# Designing a minibinder against antitoxin HigA-1

The target was antitoxin HigA-1 from Corynebacterium.

Target sequence: MSNSLTTTDTNNHADTEITPAPHPGEILALEFLEPMNLTQYRLAQDIGVAESQISKLIHGKISLTAPLAVRLAAYFGNSAEFWSGIQQSYDLFHARLTIDVSNIPTRKIA

Starting binder sequence: SDDERIRIYRESGRHLIREIRNEDPEAGFRIIRELIEHGLSQKNYSDRVRAVIEEVWDEVKRVYAEAIAARAQ

Computed backbone of the complex, before any changes:
């Protein structure tokens, strides 16, 4: 744990209070499917997609696309922006963990 | 399981509070509000889970109000 005078600390990527963004597949499975006793097969049938697409989403193998967000929102009665927003938050969290921007200058607009 | 649900709400809450404060307060608030509203509508969630959901919601509402007030300045 570094104090204010540490100038060569390479551990800044693991700074305090890093909270993982939830994966949209985990939200779908744990907060929608499980408590509603809804199978992946029934969801896929009802929204008109392949069951494998739902399975891959839940297992984190694919991203939640905007078309899928629209279908899920219609089915569950919430917003497409909820689903797309979870995916965007997840993607940005992980990009910020892996992309070193310390050498990227900020270009101000005059 | 209750522990997994509690983890989801606490992690989502902490993550989206940072989104509200530092990035996009409207997008962050929308996501967490809809998650909270869905969770509170689930009648079969335990009192323990529901208490955590309410705790997260109270904190999120406070943080959002602060973020909006700061931007109005």
């Amino acid at each position: 744990m570094s104090n204010s005078l540490t100038t060569t600390d390479t551990n800044n990527h693991a700074d305090t209070e890093i909270t993982p963004a939830p994966h949209p597949g985990e939200i779908l499975a744990l907060e929608f499917l499980e408590p509603m006793n809804l199978t992946q097969y029934r969801l896929a049938q009802d929204i008109g997609v392949a069951e494998s697409q739902i399975s891959k989403l839940i297992h984190g193998k694919i991203s939640l696309t905007a078309p899928l967000a629209v279908r899920l929102a219609a089915y569950f009665g919430n917003s497409a922006e909820f689903w797309s927003g979870i995916q965007q938050s997840y993607d940005l969290f992980h990009a910020r963990l892996t992309i070193d921007v310390s050498n990227i200058p900020t270009r101000k607009i005059a | 399981s209750d522990d997994e649900r509690i983890r989801i709400y606490r992690e989502s809450g902490r993550h989206l509070i940072r989104e509200i404060r530092n990035e996009d307060p409207e997008a962050g608030f929308r996501i967490i509000r809809e998650l909270i509203e869905h969770g509170l509508s689930q009648k079969n969630y335990s009192d323990r889970v529901r208490a955590v959901i309410e705790e997260v919601w109270d904190e999120v509402k406070r943080v959002y109000a602060e973020a909006i007030a700061a931007r109005a300045q």

All structures and binding effects described here were predicted, and none was measured.

## Polar side chains of the two helices

The first change, R7L, replaced an arginine in binder helix 1 that formed a salt bridge with target E26. It was predicted to disfavor complex formation, so the starting design remained the incumbent, the best design so far. The leucine found no lasting contact with the target. The likely cost was the lost charge pair, which a hydrocarbon side chain could not replace.

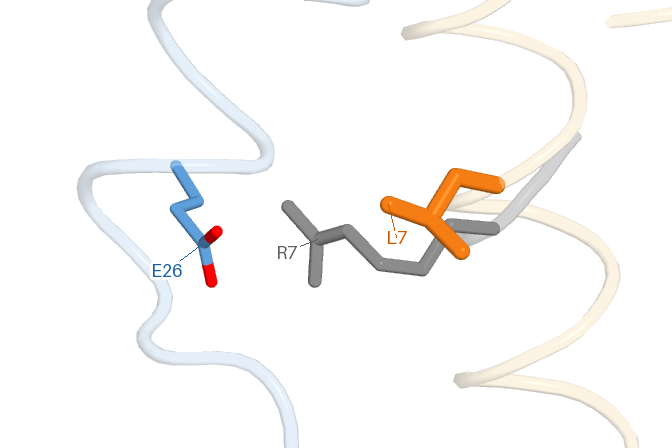
R7L beside target E26, with the old side chain in gray, the new one in orange and the target residue in blue. In every panel, a dashed line is a polar contact in that particular model; some don't hold up in repeat predictions, and the text doesn't count them.

E23R+E34F altered both helices. Binder E23, in helix 1, had paired with target R96, while binder E34, in helix 2, had hydrogen-bonded to the backbone and side chain of target S79 and rested against F82. Compared with the incumbent, the variant's predicted binding was judged far worse. It could not be placed reliably on the target, so its contacts were unknown. Repulsion from R96 and loss of the bonds to S79 were both plausible causes.

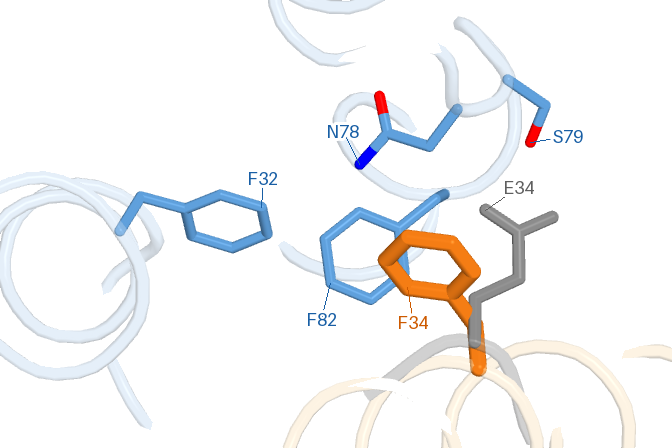
E34F with target F32, N78, S79 and F82.

E34I changed only the helix 2 glutamate that met target S79 and F82. The prediction classed it as strongly affinity-reducing. Isoleucine still lay against F82 but made neither hydrogen bond, and binder I31 lost contact with target I86. Nonpolar contact at this position apparently could not substitute for a carboxylate that accepted hydrogen bonds from the serine.

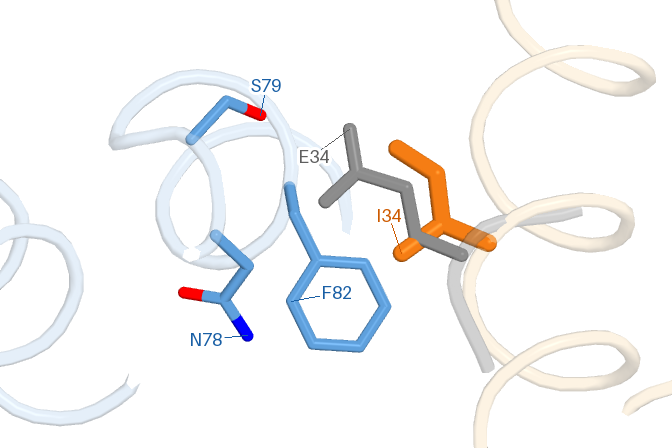
E34I with target N78, S79 and F82.

Y9E removed a helix 1 tyrosine that both leaned on target E31 and hydrogen-bonded to it. Modelled binding was greatly diminished, and the starting design was kept. No dependable bound arrangement emerged. The change probably sacrificed the ring contact and hydroxyl donor while bringing a negative charge up to an acidic residue.

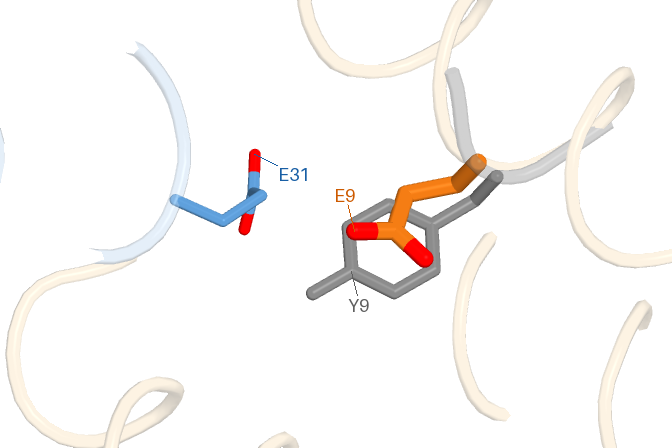
Y9E near target E31, with the variant laid onto the earlier design's pose.

R18V replaced a helix 1 arginine that only grazed target E17, I18 and T19. Carrying it, the binder was expected to attach about as firmly as before, and the change was not adopted. Valine made contact with target T16 instead. The arginine seemed to contribute little that this new contact could not offset.

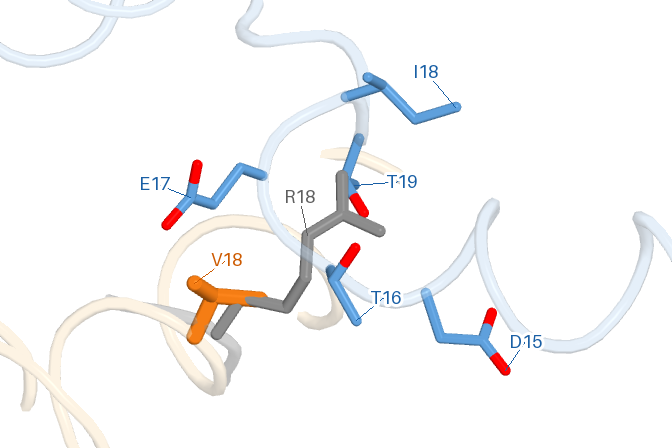
R18V alongside target residues D15 through T19.

## Helix 2 and the adjoining loop

H38N changed a helix 2 histidine that hydrogen-bonded to the backbone of target E31 and pressed against E31 and F32. The change was predicted to favor complex formation, and the variant became the incumbent. Asparagine preserved the backbone bond and the F32 contact, while binder Q42 in the loop gained contact with target P35. A smaller polar side chain may have let the loop settle against the target without giving up the hydrogen bond.

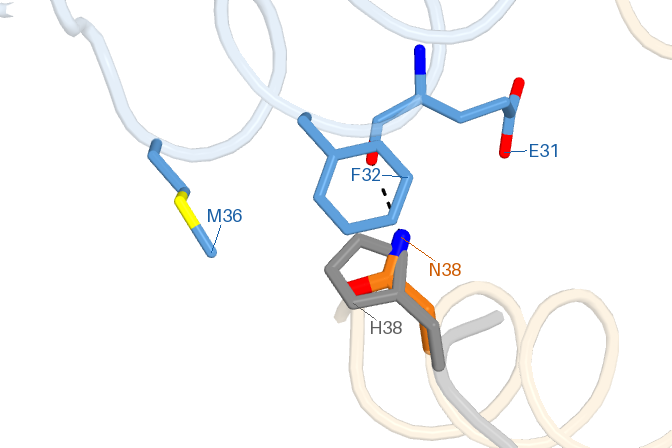
H38N with target E31, F32 and M36.

L16F+N44S combined a change in helix 1, where L16 lightly brushed target S89, with one in the loop, where N44 had no consistent partner. Set against the incumbent, its computed binding was judged better, and both changes were carried forward alongside H38N. Binder F16 lay against target P22 and S89, binder H15 also reached P22, and binder S44 just skimmed target P35. The aromatic ring plausibly filled space that leucine had left open, although neither change was tested alone.

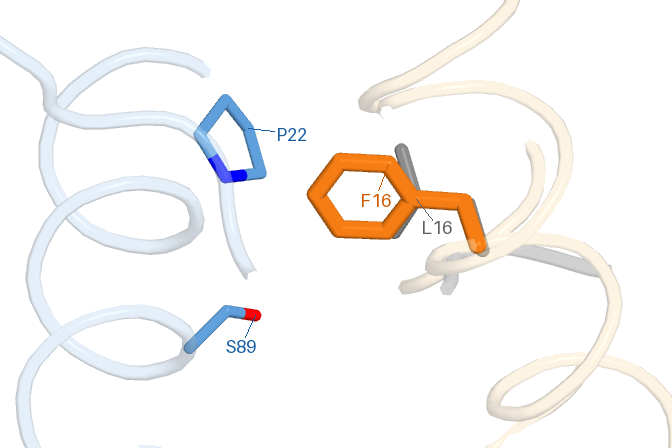
L16F with target P22 and S89.

Y45P replaced a loop tyrosine that hydrogen-bonded to target E31 and lay across E31 and P35. It was computed to be affinity-reducing and was discarded. Proline kept no regular contact, and binder R5 lost both its hydrogen bond to the backbone of target L30 and its salt bridge with target E34. The tyrosine may have supported this wider polar network, though proline could also have distorted the loop.

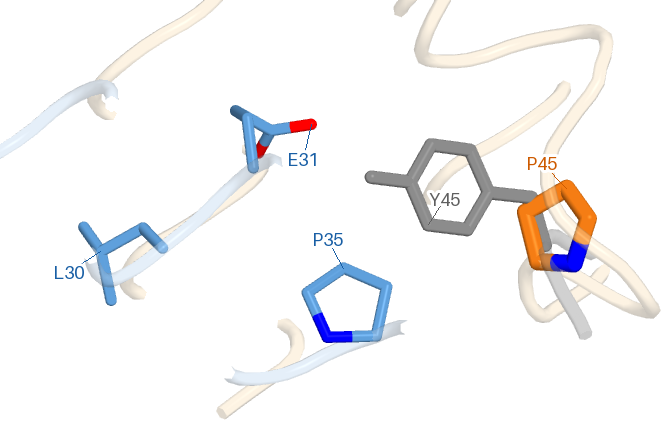
Y45P with target L30, E31 and P35.

## Contacts with the target's backbone

E11R+E34R replaced two binder glutamates: E11 in helix 1, which scarcely reached target P20, and E34, the partner of target S79 and F82. Predicted binding was sharply diminished, and the incumbent stood. Binder R11 contacted target T19 and P20, hydrogen-bonded to the P20 backbone and paired with target E26, while binder R7 lost its own bridge to E26. Binder R34 retained only the F82 contact, and binder N38 lost its backbone bond. Loss of the S79 bonds was a likely cause, as with E34I, but the effect of E11R could not be separated.

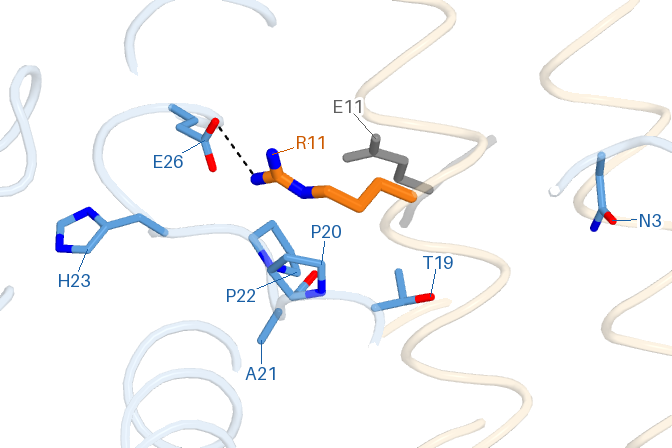
E11R with target residues including T19, P20 and E26.

H15S+N38F altered two hydrogen-bonding residues. Binder H15, in helix 1, had bonded to the backbone and side chain of target T19 and touched P20, A21 and P22. Binder N38 had bonded to the backbone of target E31 and touched F32. With both changes, the binder was expected to attach less firmly, so neither was kept. Serine met only A21, and phenylalanine rested on E31 and F32 without a hydrogen bond. New contacts elsewhere, including binder F16 with target I86, apparently did not make up for the losses.

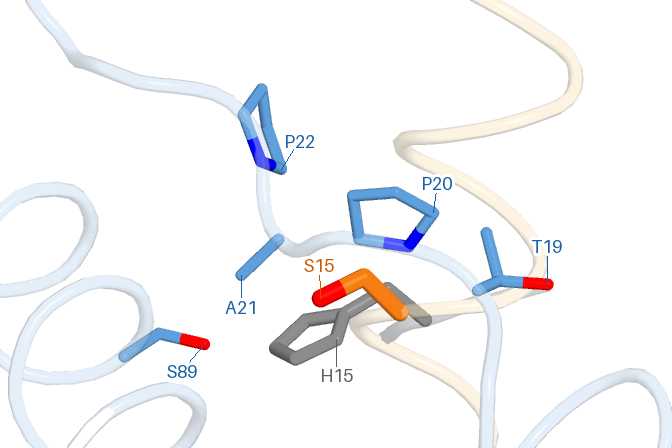
H15S with target T19, P20, A21, P22 and S89.

N38L changed only the asparagine that bonded to the backbone of target E31 and touched F32. In the model, it disfavored complex formation and was set aside. Leucine contacted both residues but could not donate the hydrogen bond. Binder Q42 also lost target P35, although binder E34 gained a bond to target N78. Because leucine and asparagine are broadly similar in shape, the result suggested that the polar amide mattered.

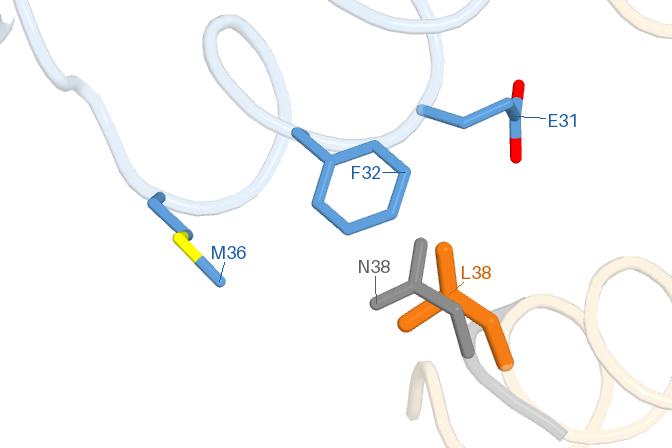
N38L with target E31, F32 and M36.

H15N replaced the histidine that bonded to target T19 and lay along P20, A21 and P22. Its predicted binding was judged better than the incumbent's, and the change was carried forward. Asparagine hydrogen-bonded to the T19 side chain and the P20 backbone, and binder E11 settled against target P20 and P22. Some nonpolar contacts disappeared, including binder F16 with target P22 and binder I31 with target I86. The compact amide may have suited this target loop better than the ring did, while reaching polar partners that serine had not.

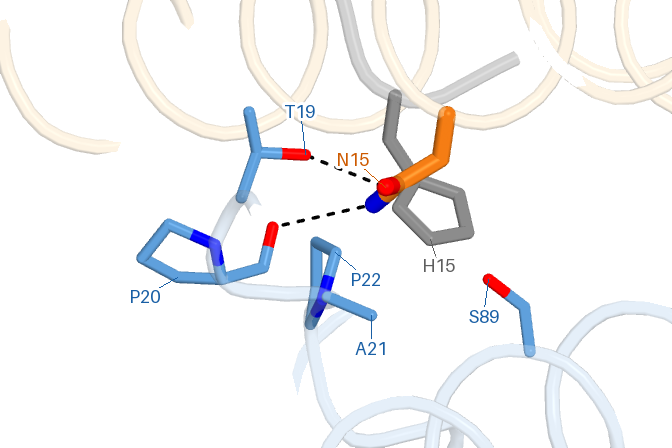
H15N with target T19, P20, A21, P22 and S89.

## The target helix around G85 and S89

F16W enlarged the helix 1 aromatic residue that now rested only on target S89. The prediction classed it as roughly affinity-neutral, and phenylalanine was retained. Tryptophan spread across target G85, I86 and S89, while binder N15 exchanged its bonds to target T19 and P20 for one to S89. The broader contact may have been offset by this disturbance of its neighbor.

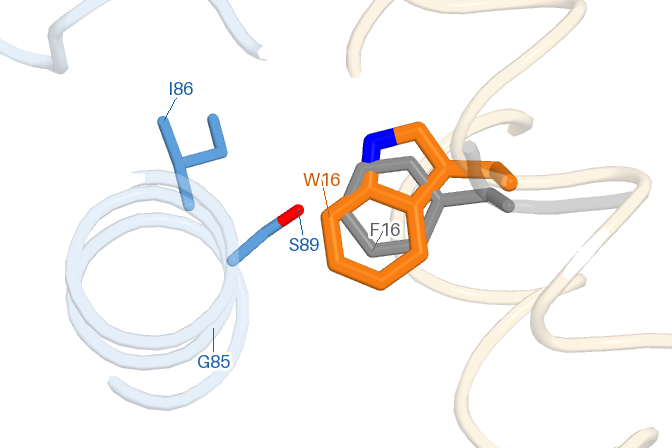
F16W with target G85, I86 and S89.

I31W replaced a helix 2 isoleucine seated against target F82 and G85. Computed binding was diminished, and the incumbent was unchanged. Tryptophan kept those contacts, reached target I86 and S89 and hydrogen-bonded to the G85 backbone, but the binder shifted on the target. Among the resulting rearrangements, binder N15 lost its bond to target T19 and binder E11 left target P22. The large ring probably could not fit without displacing other parts of the interface.

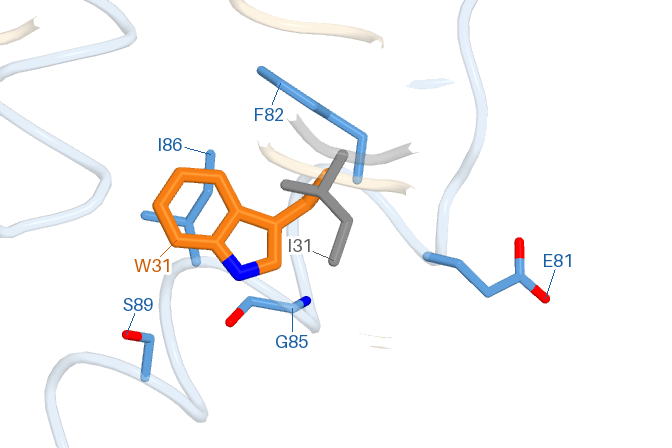
I31W with target E81, F82, G85, I86 and S89.

## The surfaces at target T19 and F32

R14Q removed the charge from a helix 1 residue that lay against target T19. With this change, the binder was expected to hold on with about equal firmness, and arginine stayed. Glutamine made only a glancing contact with T19, suggesting that neither the charge nor the closer contact contributed much.

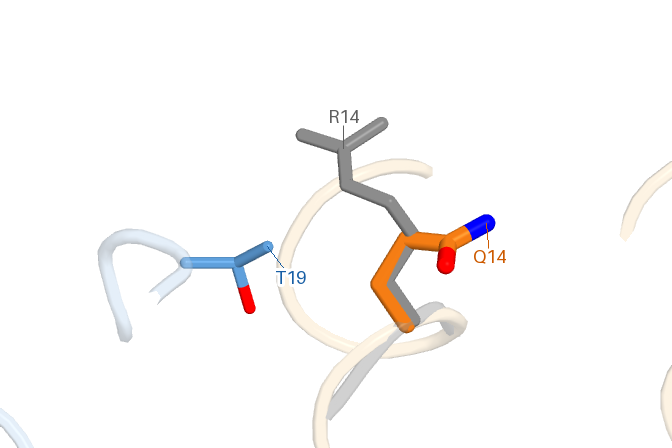
R14Q beside target T19.

N38L was then tried in the incumbent containing H15N, where binder N38 still bonded to the backbone of target E31 and touched F32. It was again predicted to disfavor complex formation and was rejected. Leucine touched E31 and F32 without the hydrogen bond. Farther away, binder N15 traded target T19 and P20 for S89, and binder E23 gained a salt bridge with target R96. The same outcome in two backgrounds strengthened the inference that the backbone bond at position 38 mattered.

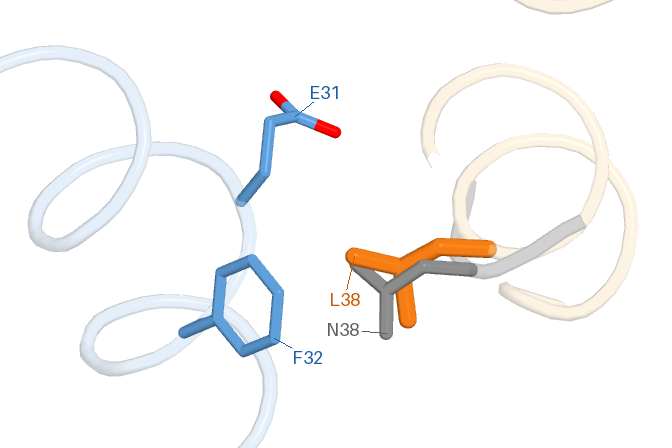
N38L with target E31 and F32.

## The interface as a whole

The best design carried H15N+L16F+H38N+N44S. It was predicted to bind far better than the starting design, and its interface was modelled with confidence.

Final binder sequence: SDDERIRIYRESGRNFIREIRNEDPEAGFRIIRELIENGLSQKSYSDRVRAVIEEVWDEVKRVYAEAIAARAQ

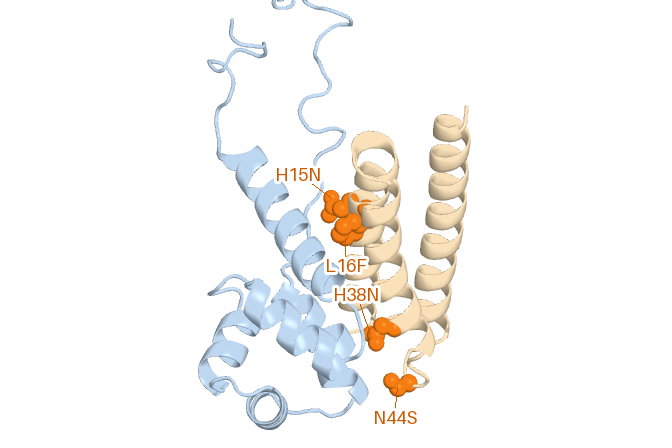
The whole final complex, with the target in pale blue, the binder in pale orange and the side chains that differ from the start as orange spheres.

The predictions favored well-placed polar groups against this target. In binder helix 2, these were glutamate at position 34 for target S79 and asparagine at 38 for the backbone of target E31. In helix 1, they were asparagine at 15 for target T19 and P20, and arginine at 7 for target E26. Binder tyrosines at 9 and 45 offered rings and hydroxyls to target E31. Binder R5, which was never varied, paired with target E31 and E34.

For nonpolar contact, the predictions favored isoleucine over tryptophan at binder position 31, against target F82 and G85. They accepted either phenylalanine or tryptophan at 16, against target S89, although the gain from L16F was seen only together with N44S. Binder I8 and L35 supplied further nonpolar contacts but went untested, and positions 14 and 18 tolerated the changes tried.

The changes to avoid, by these predictions, were placing an acid opposite target E31, putting proline at binder position 45, crowding position 31, and exchanging the polar side chains at 7, 34 or 38 for hydrophobic ones.